Client: The target is thiamine biosynthesis protein ThiS from Methanobacterium: MHIIITDGMGNNTKKEIAGDELTGKEVMHKLGISLFEGTIIKNGEIVRESEILSSRDEIKILKMIHGG

The starting design is a minibinder: SREAKRQKLALQLKLQRTVRRLDAEDDKKRAKGYQQADQATDKLIKLVESGKAPAADIRKAADELKAAVRKLPGDPDEFARVLNPFVNNYVNAQ

Structure prediction before any mutation:
Amino acid sequence: MHIIITDGMGNNTKKEIAGDELTGKEVMHKLGISLFEGTIIKNGEIVRESEILSSRDEIKILKMIHGG
Amino acid sequence: SREAKRQKLALQLKLQRTVRRLDAEDDKKRAKGYQQADQATDKLIKLVESGKAPAADIRKAADELKAAVRKLPGDPDEFARVLNPFVNNYVNAQ
């Protein structure tokens, strides 16, 4: 499953994690990102931790950097 | 920049509000708690977006939001750990 992690400032990182279908919670756990810290975007829509994410979806995690 | 820190704080709050509103739709038993958290979030967003709210007002509204979130599912200490840097970076900027 391919994941794009973005900071909202043009910095993107591609990650690959094992699994064809995982919940948003399972994906975030595997990435080590807090559910309060990262926002899960499935096919352009913000979704909850219980959402099923598949290898066929476009999956982005928005993790903003709080410094300026 | 102070403006960049303000925009990041506002966006973080709006993203958290969106997720919380989705949670509220699936957890009607806690409707009052979600309403209180939503109101506290909206108050803090309004202060941040004004660009001129005193640091004390922003800190007080952030504390009220943390108190409201403490009543909802999830780890409230983790919520505070995630939120505090965004608040502090903005209110401590000149």

Consultant: Every structure and binding outcome here is predicted by computation, and none is measured.

Client: The binder's Leu22, in helix 1, lies against the target's Ile46, Val47 and Arg48. Would L22D be a step backward?

Consultant: Yes, predicted binding worsens sharply. No reliable bound arrangement emerges. Even with Arg48 nearby, a charged aspartate is probably a poor replacement for leucine on this largely nonpolar patch.

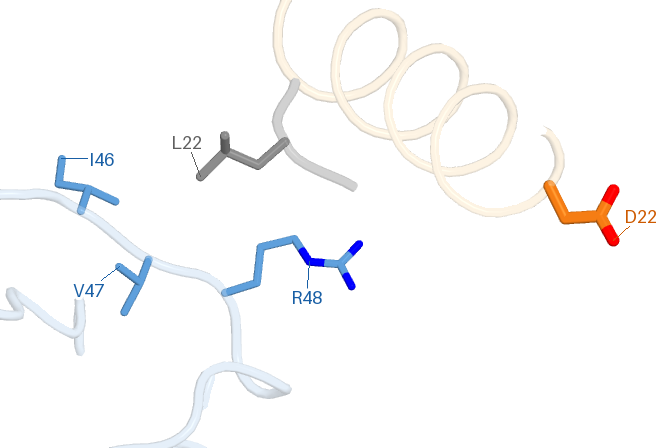
L22D overlaid on the earlier pose near Ile46, Val47 and Arg48, with the old side chain gray, the new one orange and target residues blue. The close-ups each come from a single predicted structure, whose polar contacts are dashed; the text follows the consensus of the predictions, so the two can differ.

Client: Glu78, in binder helix 4, hydrogen-bonds to the target's Ser34 and rests against Phe36. Is E78Q predicted to be the better binder?

Consultant: No, predicted much worse, with no dependable placement on the target. Glutamine keeps the size but loses the negative charge, so that charge may matter.

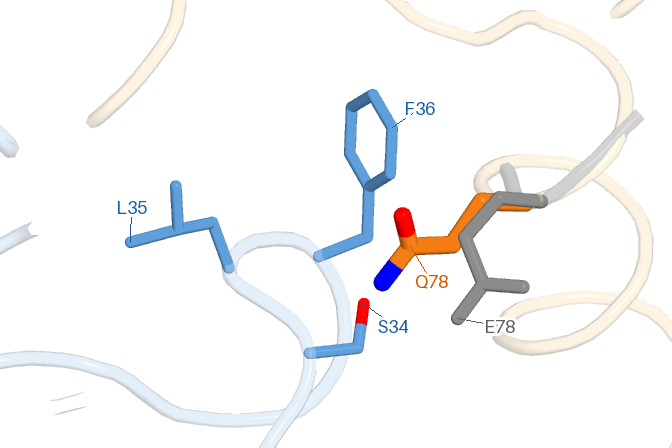
E78Q overlaid on the earlier pose, with target Ser34, Leu35 and Phe36.

Client: Gln12, in helix 1, hydrogen-bonds to the backbone of target Phe36 and touches Met64. What happens with Q12W?

Consultant: Predicted binding improves, and this becomes the working design. Trp12 keeps both contacts, plausibly because its ring offers a hydrogen-bond donor along with a broad nonpolar face. Elsewhere, binder Lys8 meets Met64 and binder Arg81 forms a salt bridge with target Glu37, while binder Gln16 loses its hydrogen bond to Phe36.

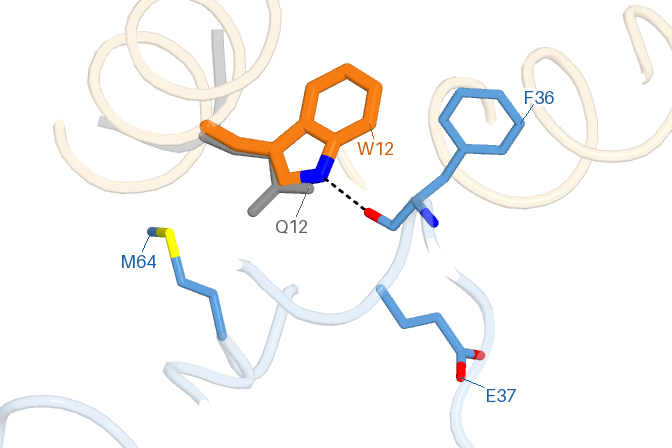
Q12W with target Phe36, Glu37 and Met64.

Client: Phe86, in helix 4, sits against the target's Met64 and His66. If we introduce F86M, should we expect improvement?

Consultant: No, expect a large decline. Met86 contacts the target's Ile65 instead, and binder Pro85 and Asn89 lose interactions with His66. A flat ring probably supports this stretch better than a flexible chain.

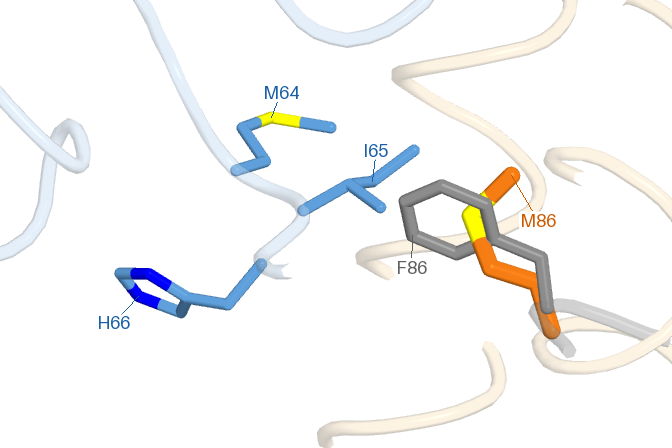
F86M with target Met64, Ile65 and His66.

Client: Asp26, in helix 1, forms a salt bridge with target Arg48. True or false: D26Y changes binding very little.

Consultant: False; predicted binding deteriorates badly. Tyr26 finds no lasting contact, although binder Leu15 gains one with Met64 and binder Asp23 one with Arg48. Losing the charge pair may be costly in this design.

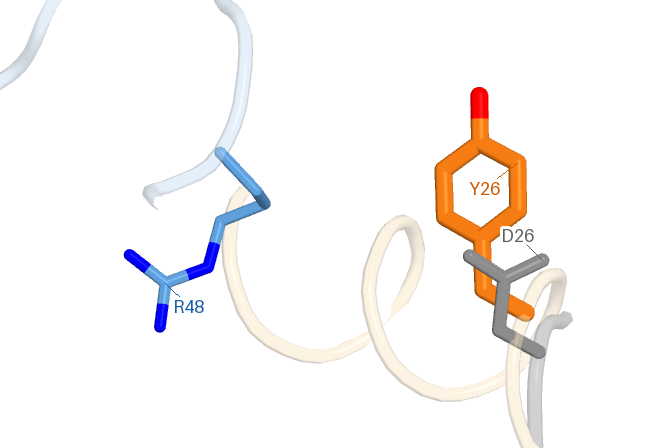
D26Y with target Arg48.

Client: Leu15, in helix 1, only grazes the target's Thr39, Ile46, Leu62 and Met64. Would L15E be a step backward?

Consultant: Yes, a big one, as predicted. The model cannot settle on a complex. These neighbours are mostly hydrophobic, so burying a charge among them is probably expensive.

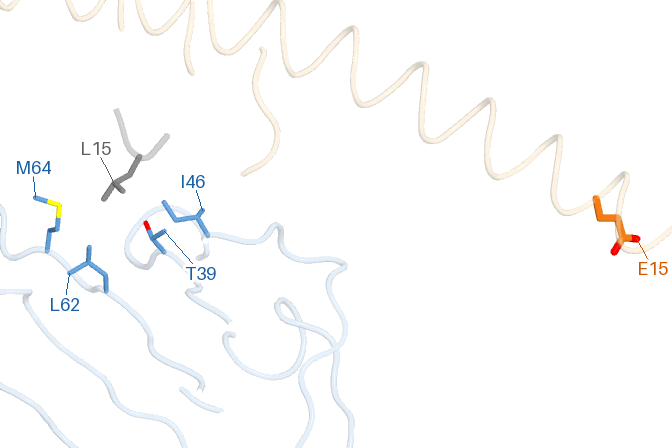
L15E overlaid on the earlier pose, with target Thr39, Ile46, Leu62 and Met64.

Client: In helix 1, Lys5 brushes target Gly68, while Lys8 touches Met64 and hydrogen-bonds to the backbone of Ile65 and Gly67. Is K5I+K8A predicted to be better?

Consultant: No, predicted far worse. Ile5 makes no persistent contact, Ala8 only skims Met64 and Ile65, and the binder's Arg81 salt bridge disappears. Lost hydrogen bonds may contribute, but the two substitutions cannot be judged separately.

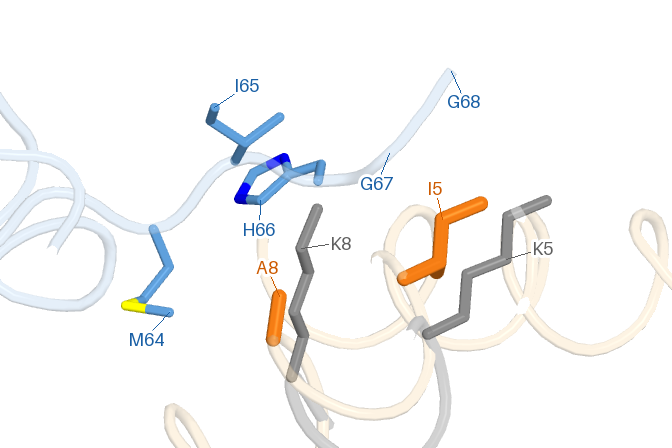
K5I+K8A with target Met64 through Gly68.

Client: Back to Phe86, against target Met64 and His66. What happens with F86W?

Consultant: Binding is predicted to improve, so Trp86 joins the working design. It covers Met64, Ile65 and His66, although binder Lys8 gives up its hydrogen bond to Ile65. The wider aromatic surface may suit this stretch of the target's tail.

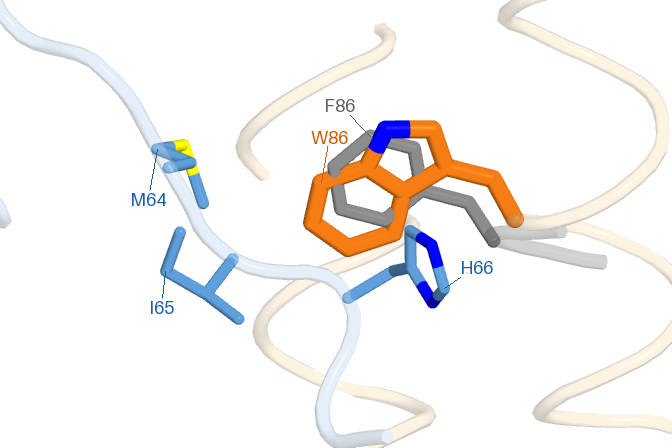
F86W with target Met64, Ile65 and His66.

Client: Leu15 still lightly touches target Thr39, Ile46, Leu62 and Met64. Should we expect L15Q to help?

Consultant: No, expect a steep decline, with no trustworthy docked structure. Glutamine is neutral, so the trouble at this position seems to extend beyond charge to polarity in general.

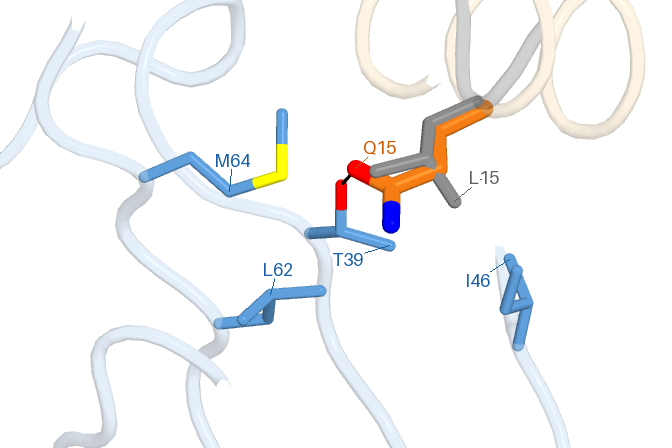
L15Q with target Thr39, Ile46, Leu62 and Met64.

Client: Gln16, in helix 1, now just brushes target Phe36. True or false: Q16T makes little difference.

Consultant: False; predicted binding falls a long way. Thr16 has no stable contact with the target. So faint an interaction hardly explains the drop, though threonine's branching near the backbone may strain the helix.

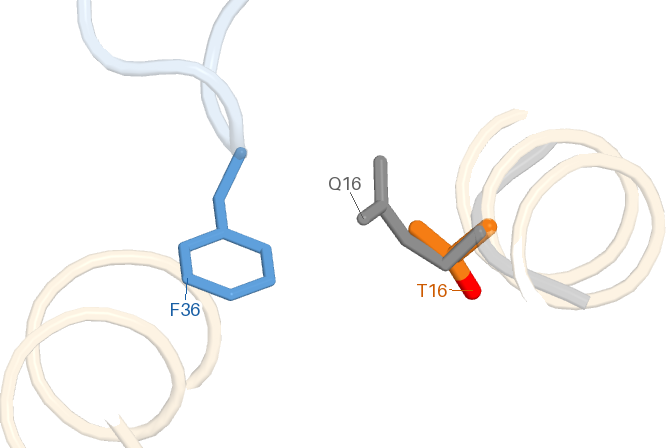
Q16T with target Phe36.

Client: Glu78 still hydrogen-bonds to target Ser34 and leans on Phe36. Would E78D be a step backward?

Consultant: No, a predicted step forward, and we carry it on. Asp78 keeps the hydrogen bond and the Phe36 contact. Unlike glutamine it retains the charge, and its shorter chain may hold that charge in place with less loss of flexibility.

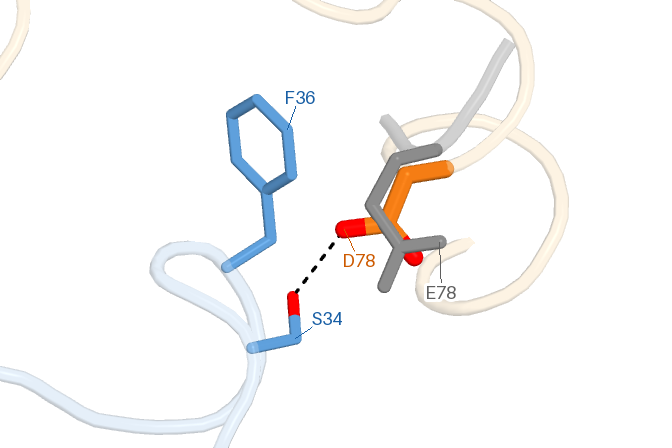
E78D with target Ser34 and Phe36.

Client: In this working design, Gln16 again hydrogen-bonds to the backbone of target Phe36. Is Q16N predicted to be better?

Consultant: No, predicted comparable, so glutamine stays. The shorter Asn16 only grazes Phe36, which suggests that the hydrogen bond is dispensable.

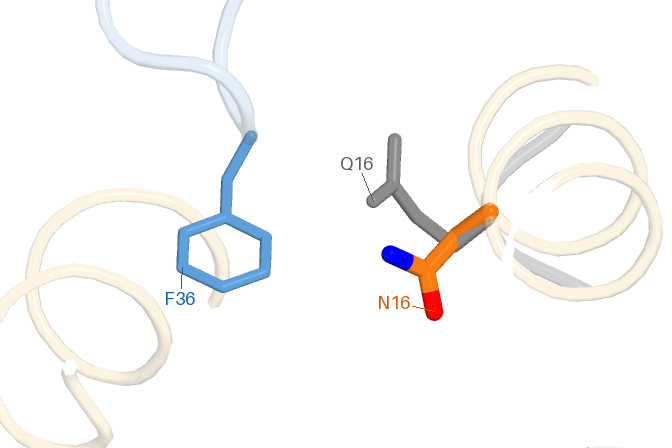
Q16N with target Phe36.

Client: Lys8 touches target Met64 and bonds to the Gly67 backbone, while Asp78 engages Ser34 and Phe36. What happens with K8V+D78L?

Consultant: Predicted binding deteriorates severely, and no convincing complex forms. Both new side chains lack hydrogen-bonding groups. Losing the acid at 78 would fit the E78Q result, but either substitution could be responsible.

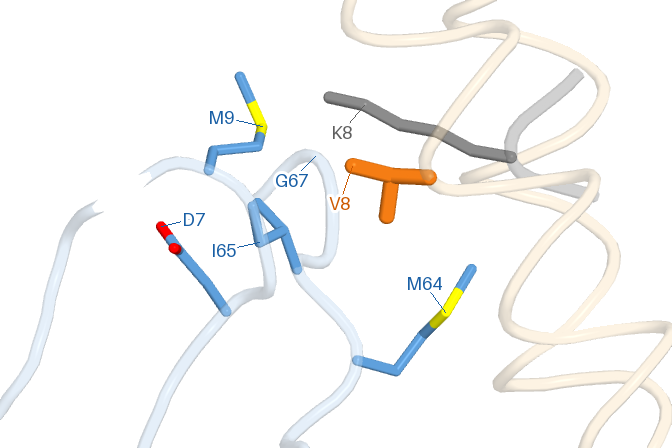
K8V with target Asp7, Met9, Met64, Ile65 and Gly67.

Client: Asn89, in helix 4, hydrogen-bonds to the backbone of target His66. If we introduce N89Y, should we expect improvement?

Consultant: No, expect a decline. Tyr89 keeps that bond and lies against His66 and Gly67. However, binder Lys5 loses Gly67 and Gly68, and binder Lys8 switches its hydrogen bond from Gly67 to Ile65. The bulky ring may nudge the target's tail away from helix 1.

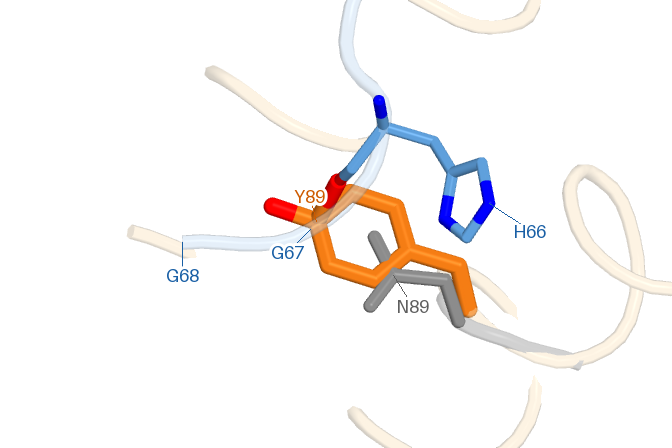
N89Y with target His66, Gly67 and Gly68.

Client: Phe79, in helix 4, rests against target Phe36. True or false: F79L changes binding very little.

Consultant: False; predicted binding is much poorer. Leu79 still reaches Phe36, but binder Asp78 loses its bond to Ser34 and binder Lys5 its contact with Gly67. The aromatic ring may be needed to position this target loop.

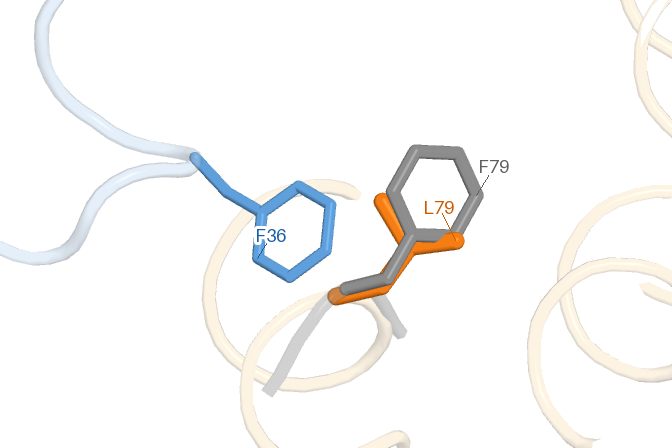
F79L with target Phe36.

Client: In helix 1, Leu11 contacts target Met64, and Leu15 skims Thr39, Ile46, Leu62 and Met64. Would L11F+L15R be a step backward?

Consultant: Yes, predicted binding worsens greatly, leaving no credible binding mode. Arginine fits the pattern of polar residues faring badly at 15, though Phe11 could also crowd Met64.

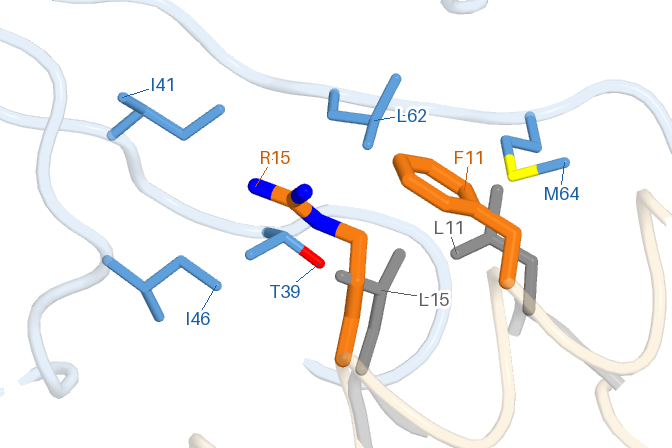
L11F+L15R with target Thr39, Ile41, Ile46, Leu62 and Met64.

Client: Lys8 still engages target Met64 and Gly67, and Asp23, also in helix 1, forms a salt bridge with Arg48. Is K8S+D23S predicted to be better?

Consultant: Yes, predicted better, and both enter the working design. Ser8 lightly touches Met64 through Gly67, and Ser23 grazes Arg48 and Glu49. Binder Ala4 now meets Gly67 and Asn89 nestles against His66, while Pro85 loses His66. A small residue at 8 might let the tail settle closer, but the contacts give no clear explanation, and neither serine can take the credit alone.

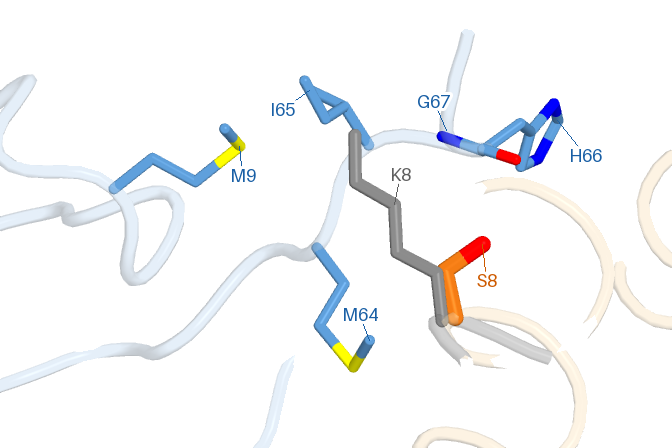
K8S with target Met9 and Met64 through Gly67.

Client: Asp26 still has its salt bridge with target Arg48. What happens with D26Y in this design?

Consultant: Predicted binding stays about level, so aspartate remains. This time Tyr26 lies against Arg48, perhaps making up for the lost charge pair. The same substitution was very damaging earlier, so its effect seems to depend on the rest of the binder.

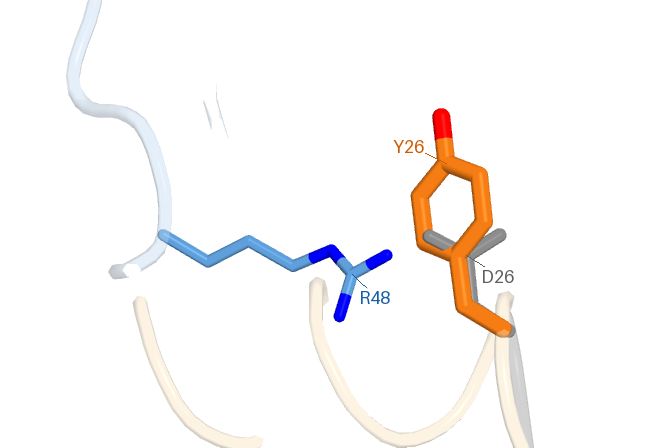
D26Y with target Arg48.

Client: Trp86 covers target Met64, Ile65 and His66. If we go back with W86F, should we expect improvement?

Consultant: No, expect no meaningful change, and tryptophan stays. Phe86 now reaches all three residues, and binder Pro85 regains His66. Tryptophan's earlier advantage may have come from coverage that either ring can provide in this setting.

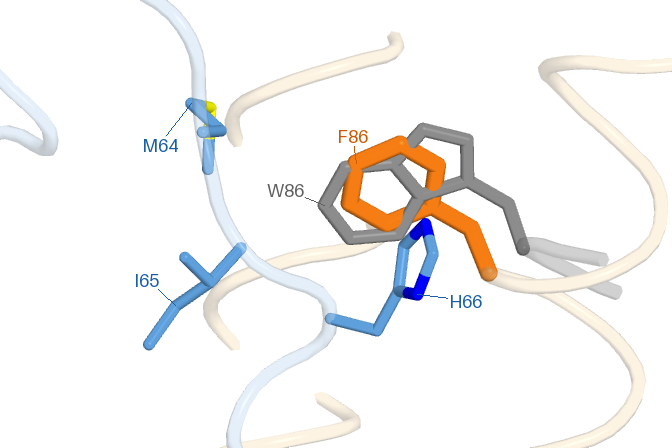
W86F with target Met64, Ile65 and His66.

Client: Which design comes out best overall?

Consultant: The one carrying K8S+Q12W+D23S+E78D+F86W. It is predicted to bind far better than the start, with a confidently modelled interface.

Its sequence is: SREAKRQSLALWLKLQRTVRRLSAEDDKKRAKGYQQADQATDKLIKLVESGKAPAADIRKAADELKAAVRKLPGDPDDFARVLNPWVNNYVNAQ

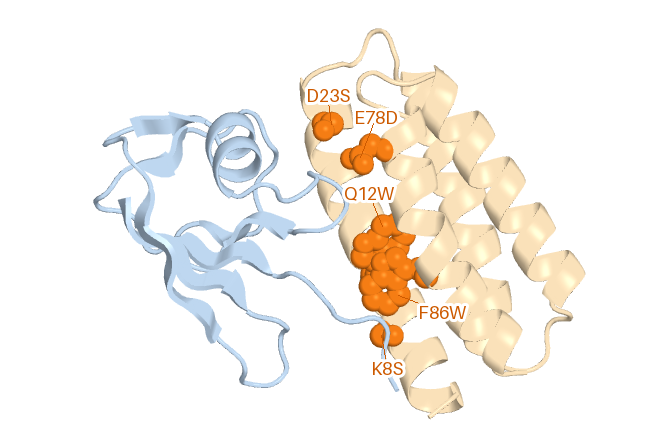
The final complex, with the target pale blue, the binder pale orange and side chains that differ from the start as orange spheres.

Client: So what does this target want from a binder?

Consultant: The predictions favor a nonpolar face on helix 1, with Leu11 and Leu15 against the target's Met64 and Leu22 against Ile46, Val47 and Arg48. Tryptophan at 12 serves well, combining contact with Met64 and a hydrogen bond to the Phe36 backbone.

On helix 4, they favor an acid at 78, preferably aspartate, for the target's Ser34, phenylalanine at 79 for Phe36, and an aromatic ring at 86 for Met64 through His66. Binder Arg81 and Asp26 pair with target Glu37 and Arg48, though the latter pair can be replaced in some settings. Serines at 8 and 23 are favored together, and either glutamine or asparagine suits 16.

The predictions argue against polar or charged residues at 15, aspartate at 22, threonine at 16, losing the charge at 78, giving up the rings at 79 and 86, and a bulky tyrosine at 89.